# Side-chain replacements at a nanobody interface

The starting design is a 121-residue nanobody directed at a bacterial protein often found in actinomycetes clustered with signal peptidase and/or RNaseHII.

Target: MSAEELEKFESEVELALYQEYRAVLPMFKYVVETDRRFYLANEVSILPVVSGSAMHIEVKLKDAWVWDMYRPVRFVESVSVISFKDVNVEELPKKEAIH

Starting binder: EVQLLESGGGLVQPGGSLRLSCAASGFTISDYYIYWVRQAPGKGPEWVSTINGKTGKTYYADSVKGRFTISRDNSKNTLYLQMNSLRAEDTAVYYCAKVTEYYDGGYTEYRGQGTLVTVSS

Numbering is sequential along each chain, without an antibody scheme. The binder's Tyr35, Trp47, Thr50 and Val99 cover a hydrophobic patch around target Val73 and Phe75. CDR1, its first binding loop, meets target Asp63 and Glu77, while CDR3 reaches target Arg71 and Val81.

All structures and binding effects here are computed predictions, not laboratory measurements. Each variant is made from and compared with the template, the best design so far, and only improvements are carried forward.

1. T100V and Y103E replace a threonine with no steady contact and a tyrosine that grazes target Ser80. With both, predicted binding weakens. No reliable pose emerges, so contacts cannot explain the loss.

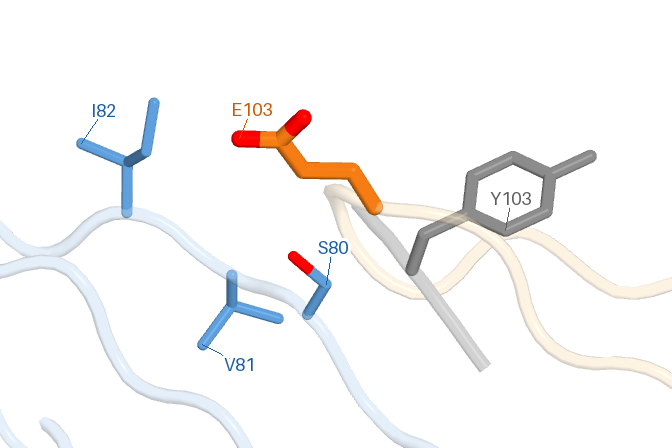
Y103E, with the old side chain gray, the new one orange, and target Ser80, Val81 and Ile82 blue. Dashes in these pictures mark polar contacts in a single prediction; the description keeps to bonds found in a majority of the models.

2. Y32H, Y33L and T100V alter Thr100 and two CDR1 tyrosines, which both touch target Glu77, with Tyr33 also against target Asp63. With these in place, the binder is predicted to outbind the template, and succeeds it. The pose shifts: His32 keeps its partner, Val100 makes only glancing contacts, and Leu33 meets target Phe28 and Asp63, hydrogen-bonding to the latter through its backbone. Leucine may fit this partly hydrophobic site better, though its effect is not isolated.

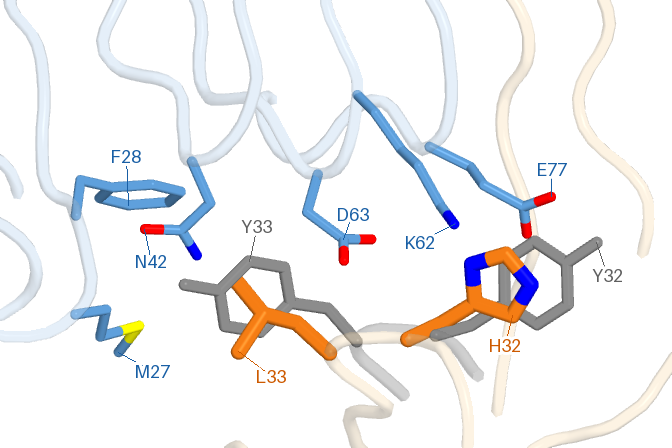
Y33L and Y32H near target Phe28, Asp63 and Glu77, with the old binder laid onto the new pose.

3. I34G, Y102D and Y103E replace an isoleucine without steady contact and two tyrosines beside target Ser80 and Val81, Tyr103 being the more engaged. The modelled hold is far stronger, and this variant becomes the template. Glu103 retains a backbone hydrogen bond with target Ser80 and rests against Ile82, while binder Tyr95 gains target Val73. These modest changes do not explain so large a gain. Both replacements from variant 1 are now present, suggesting that context matters.

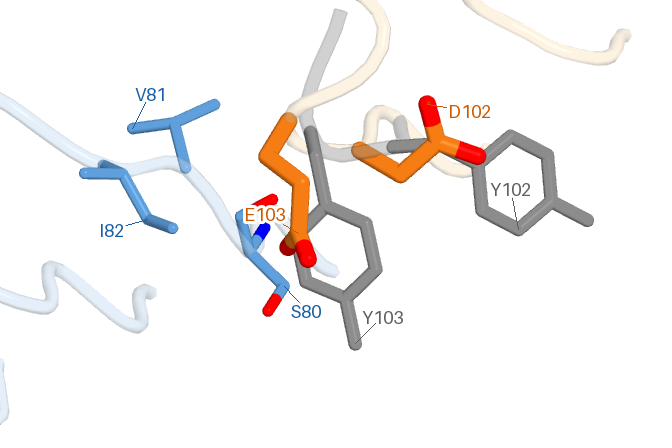
Y103E and Y102D beside target Ser80, Val81 and Ile82.

4. H32D and E103Q change the histidine against target Glu77 and the glutamate at target Ser80 and Ile82. This sequence is predicted to bind much more loosely. Gln103 keeps the backbone bond, but Asp32 brings a negative charge near target Asp63 and Glu77, making repulsion the likely cause.

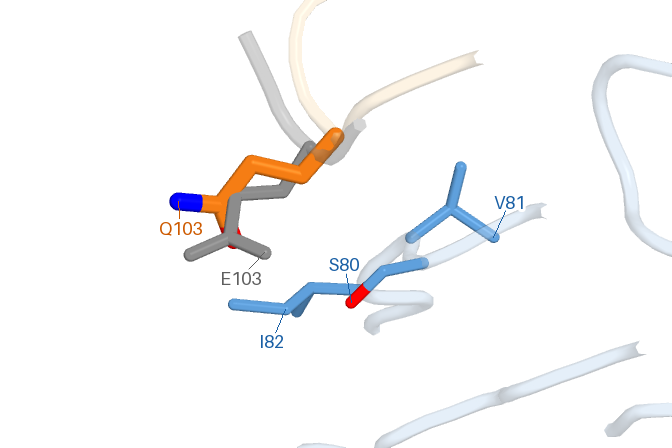
E103Q beside target Ser80, Val81 and Ile82.

5. D31T and T50L replace an aspartate that brushes target Asp63 and a threonine against target Met27. The computed outcome is a strongly destabilized complex. Leu50 lies against target Phe75 instead, and binder Leu33 loses target Phe28. The extra bulk at 50 may displace neighboring contacts.

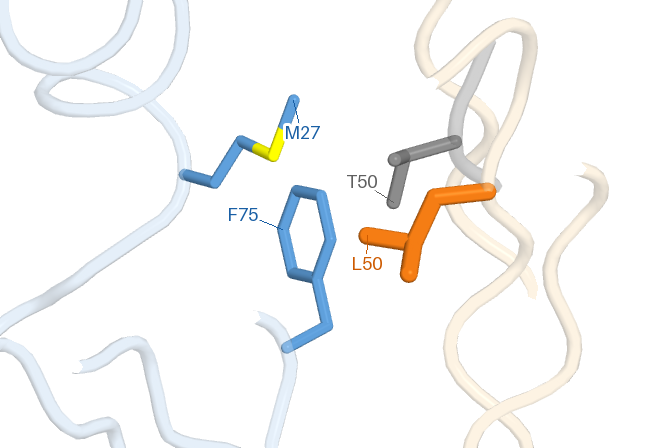
T50L with target Met27 and Phe75.

6. L33F, E103R and Y107G alter the leucine against target Phe28, Asp63 and Phe75, the glutamate bonded to target Ser80, and the tyrosine against target Arg71. Together they disfavor predicted binding. Positions 33 and 103 lose their backbone bonds, and Gly107 scarcely reaches the arginine. Any of these losses could contribute.

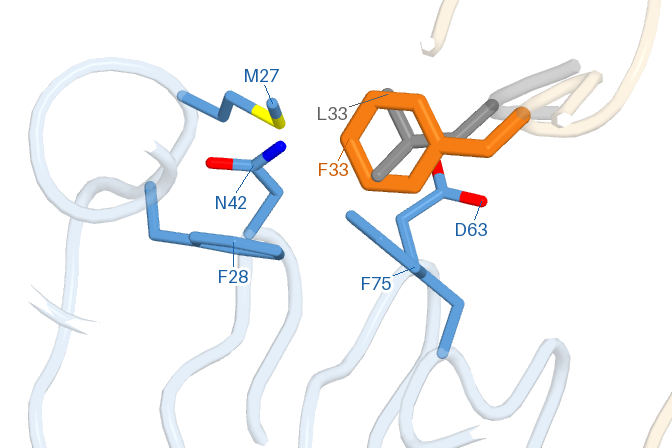
L33F among target Phe28, Asp63 and Phe75.

7. H32Y, L33Y and V100T restore starting residues where His32 meets target Glu77, Leu33 meets target Phe28, and Val100 skims target Val76 and Ser78. With these reversions, predicted binding weakens sharply. No dependable pose is found, hinting that the interface relies on at least one of the replaced residues.

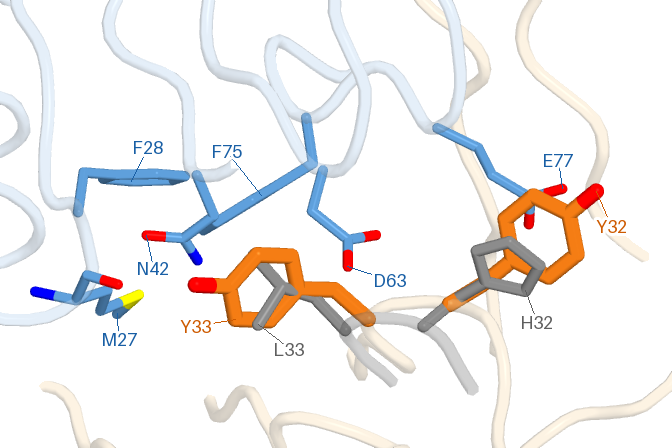
L33Y and H32Y laid onto the template's pose, near target Phe28, Asp63 and Glu77.

8. L33Y, V100T and E109D change the same leucine and valine, plus a glutamate that grazes target Pro72 and Val73. The binder is expected to underperform the template. Tyr33 hydrogen-bonds to target Asn42 but leaves target Phe28 and Phe75, probably a poor exchange for hydrophobic packing.

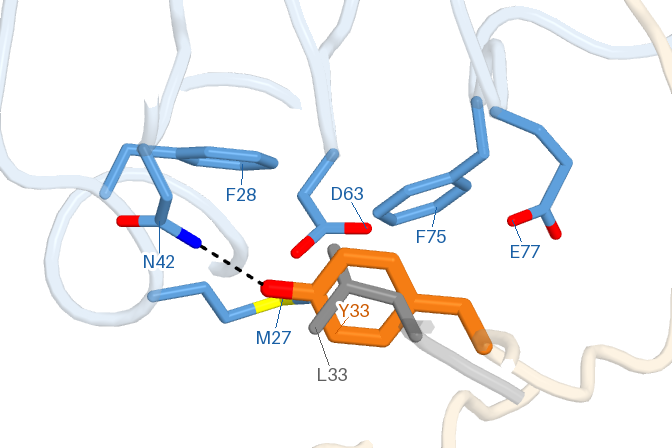
L33Y among target Phe28, Asn42, Asp63 and Phe75.

9. H32Y and L33Y replace only the CDR1 pair facing target Glu77, Phe28 and Asp63. The predicted hold is far weaker, with no reliable pose. Since Val100 remains, the two tyrosines suffice for the loss.

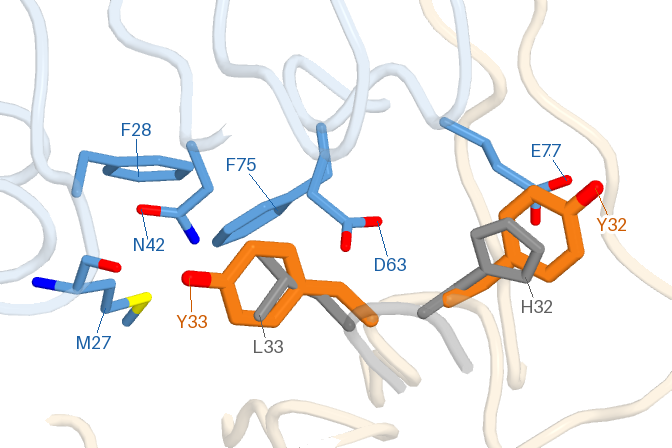
L33Y and H32Y superimposed on the template's pose, with target Phe28, Asp63 and Glu77.

10. G106N and E109D replace a glycine without steady contact and the glutamate skimming target Pro72 and Val73. This sequence is predicted to bind more tightly and becomes the template. Asp109 forms a salt bridge with target Arg71, taking over from binder Glu101, and binder Gly105 and Tyr107 gain hydrogen bonds to target Arg37. Asn106 has no steady partner, but either replacement may help settle CDR3 against these arginines.

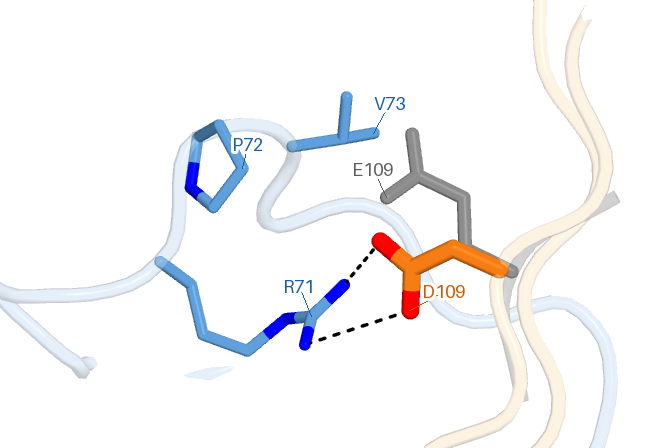
E109D beside target Arg71, Pro72 and Val73.

11. K54R, D102F and D109G alter the lysine paired with target Glu43, an aspartate grazing target Ser80 and Val81, and the aspartate paired with target Arg71. The modelled complex is greatly destabilized. Both positions lose their salt bridges, and the hydrogen bonds to target Arg37 disappear. Phe102 adds no packing, and the return of binder Glu101 to target Arg71 apparently cannot compensate.

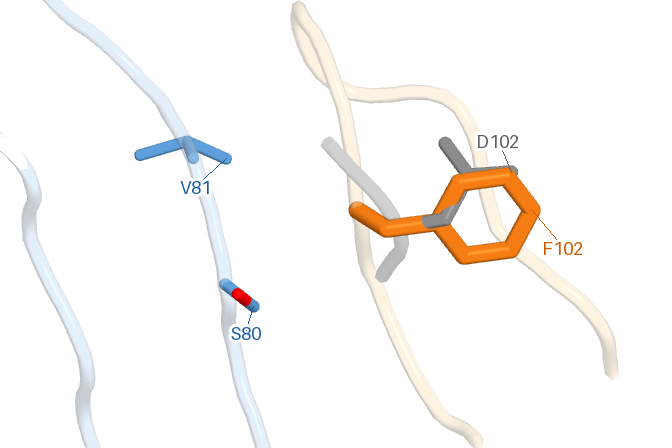
D102F beside target Ser80 and Val81.

12. L33W, Y35Q and V100L change the leucine at target Phe28, the tyrosine over target Val73 and Phe75, and a peripheral valine. These replacements strongly disfavor predicted binding. Trp33 keeps leucine's neighbors but loses the backbone bond, while Gln35 gives up target Val73. Crowding at 33 or lost aromatic cover at 35 could be responsible.

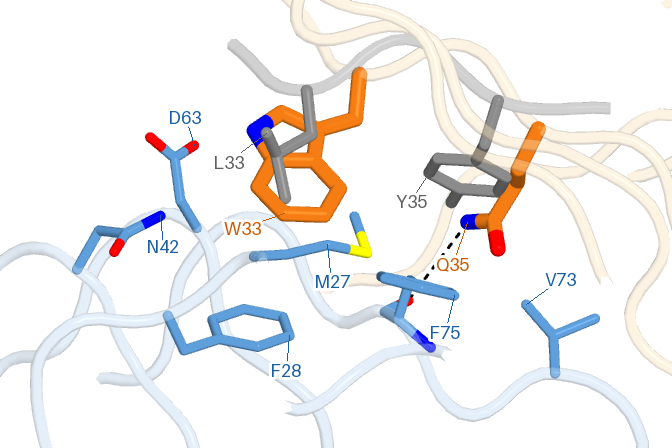
L33W and Y35Q with target Phe28, Asp63, Val73 and Phe75.

13. T50V and D102W replace the threonine on target Met27 and the aspartate skimming target Ser80 and Val81. With them, computed binding weakens. Val50 adds target Phe75 and binder Asp104 pairs with target Arg36, but Trp102 hardly engages and binder Leu33, Trp47 and Ala97 each lose some packing. The new contacts seem not to repay those displaced.

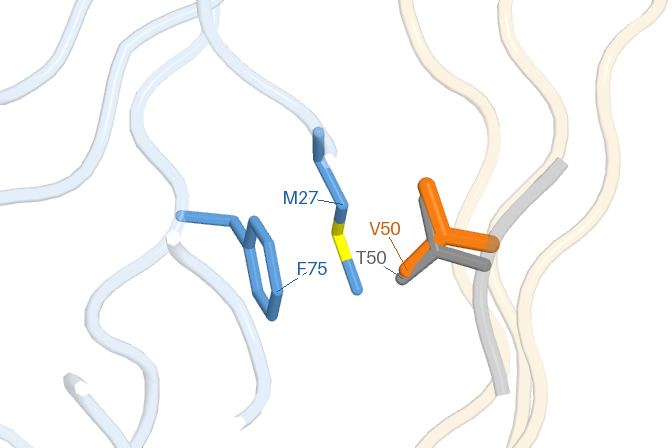
T50V with target Met27 and Phe75.

14. K54Y and D109Q remove the charges paired with target Glu43 and Arg71. The binder is predicted to fall short of the template. Tyr54 makes only light contact, Gln109 rests on target Val73, and the hydrogen bonds to target Arg37 vanish again. As in variant 11, at least one of these charges probably matters.

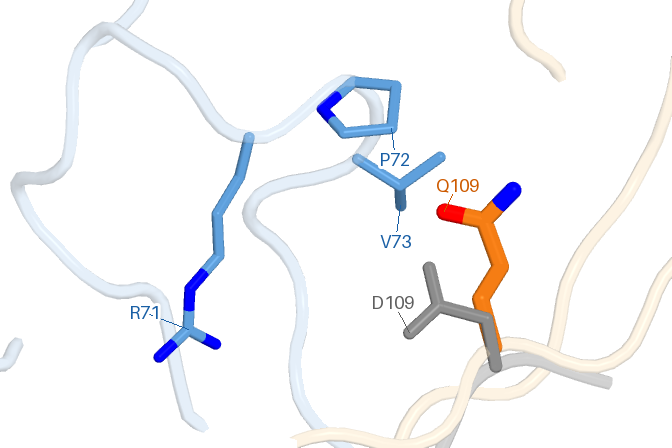
D109Q beside target Arg71, Pro72 and Val73.

15. Y59A, V99M and E103T change the tyrosine on target Met27, the valine on target Val73 and Val76, and the glutamate bonded to target Ser80. The modelled hold is much weaker. Backbone bonds at 99 and 103 survive, but Met99 trades target Val76 for Phe75, and binder Trp47, Ala97 and Glu101 lose contacts. A longer residue at 99 or a smaller one at 59 may unsettle the packing.

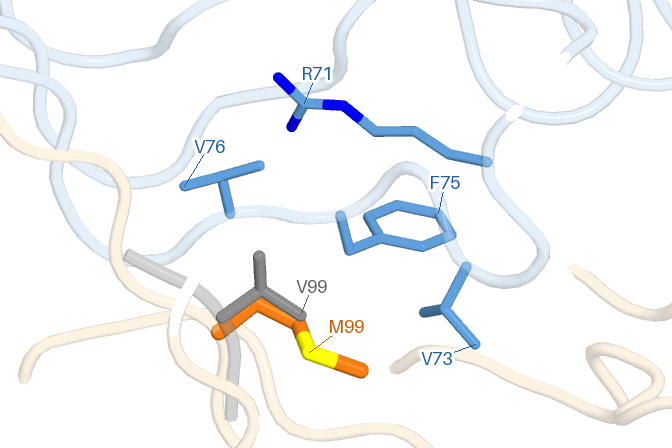
V99M among target Val73, Phe75 and Val76.

16. L33Y and V100T replace the leucine against target Phe28, Asp63 and Phe75 and the valine brushing target Val76 and Ser78. This sequence is expected to bind far more loosely. Thr100 keeps the same light contacts, whereas Tyr33 hydrogen-bonds to target Met27 and Asn42 but loses Phe75 and the backbone bond to Asp63. Position 33 is therefore the likelier cause.

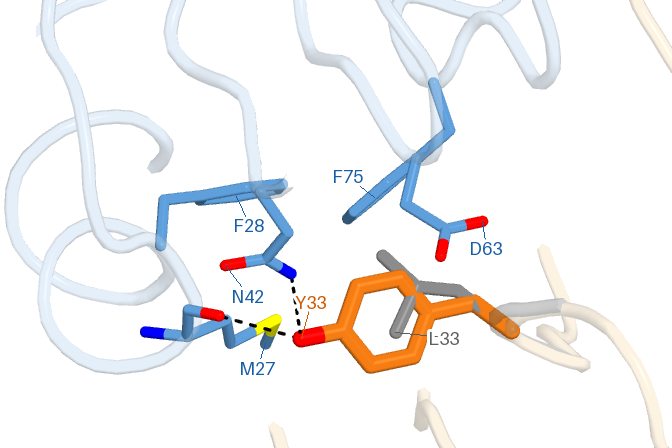
L33Y among target Met27, Phe28, Asn42, Asp63 and Phe75.

17. H32Y, L33Y and V100T repeat variant 7 on the current template, where His32 hydrogen-bonds to target Glu77. The predicted outcome is a greatly destabilized complex. Tyr32 touches that glutamate without the bond, and Tyr33 loses target Phe28 and Phe75, again suggesting that the smaller residues fit better.

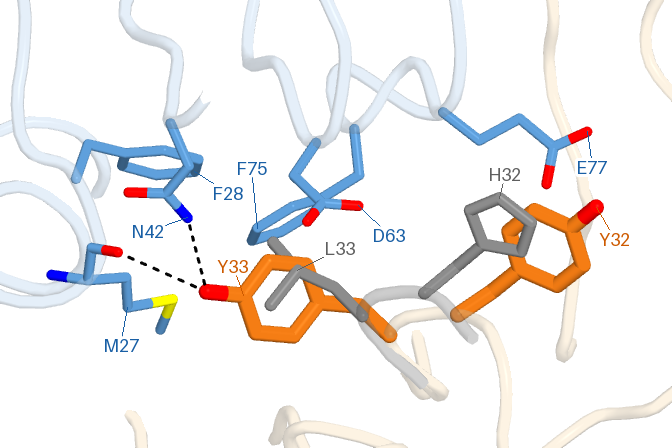
L33Y and H32Y near target Phe28, Asn42, Asp63 and Glu77.

18. L33H and E103Q alter the leucine against both target phenylalanines and the glutamate bonded to target Ser80. The pair strongly disfavors modelled binding. Gln103 preserves its backbone bond, while His33 hydrogen-bonds to target Asp63 but leaves Phe28 and Phe75. A polar contact again seems a poor substitute for nonpolar packing.

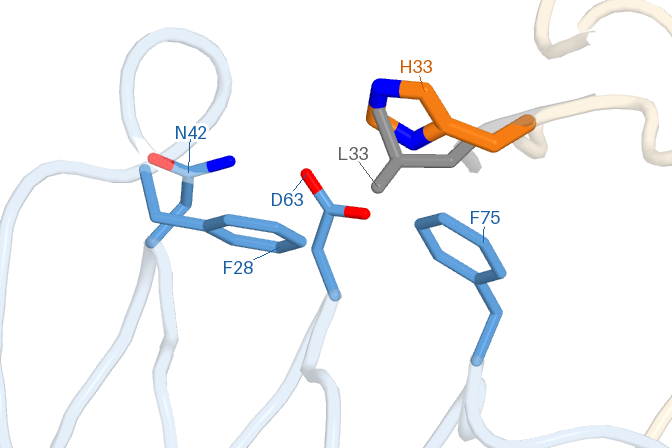
L33H among target Phe28, Asn42, Asp63 and Phe75.

19. L33Y, V99T and N106G replace that leucine, the valine on target Val73 and Val76, and an asparagine with no steady partner. With these, predicted binding weakens greatly. Tyr33 turns from the phenylalanines to target Asn42, and Thr99 loses target Val73. Added polarity may be costly at both sites.

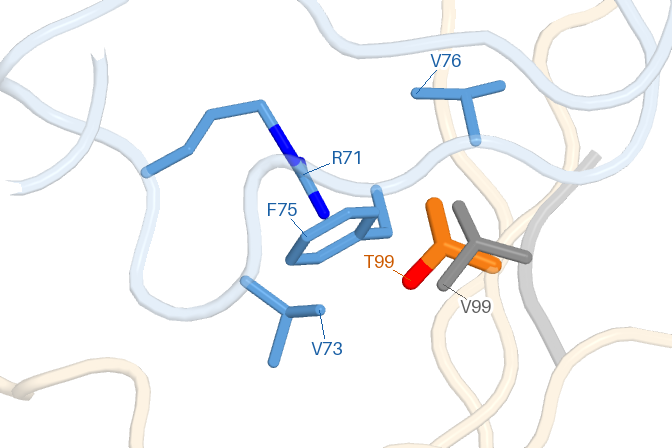
V99T among target Val73, Phe75 and Val76.

The best design overall is variant 10, predicted to bind far better than the start. It carries Y32H, Y33L, I34G, T100V, Y102D, Y103E, G106N and E109D.

Final binder: EVQLLESGGGLVQPGGSLRLSCAASGFTISDHLGYWVRQAPGKGPEWVSTINGKTGKTYYADSVKGRFTISRDNSKNTLYLQMNSLRAEDTAVYYCAKVVEDEDGNYTDYRGQGTLVTVSS

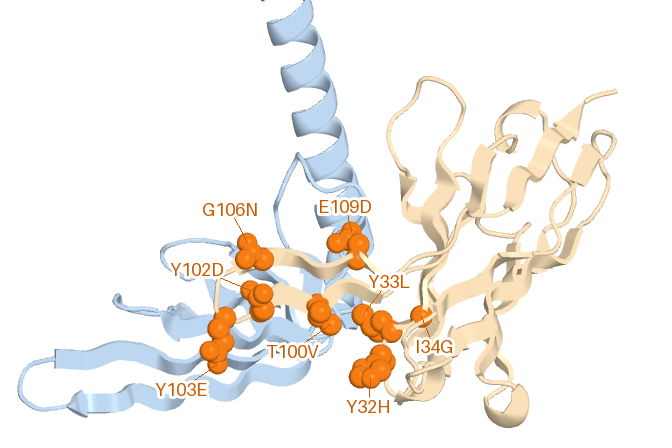
The final complex, with the target pale blue, the binder pale orange, and side chains that differ from the start as orange spheres.

The predictions favor a closely fitted hydrophobic center, although no replacement is tested alone and each assignment is an inference. Leucine at binder position 33 suits target Phe28 and Phe75, aromatic Tyr35 and Trp47 cover the adjoining surface, and compact Thr50 and Val99 fit against target Met27 and Val73, respectively.

Around this center, they favor complementary polar groups: binder His32 and Lys98 at target Glu77, binder Lys54 at target Glu43, and binder Glu101 and Asp109 at target Arg37 and Arg71, with binder Tyr107 against both arginines. The backbone at binder positions 99, 101 and 103 pairs with target Glu77, Ser78 and Ser80.

The predictions disfavor variants with aromatic or polar residues at 33, negative charge at 32, extra bulk at 50 or 99, or lost charges at 54 and 109. Large aromatics at 102 find little to touch, and new hydrogen bonds seem not to make up for disturbing the hydrophobic center.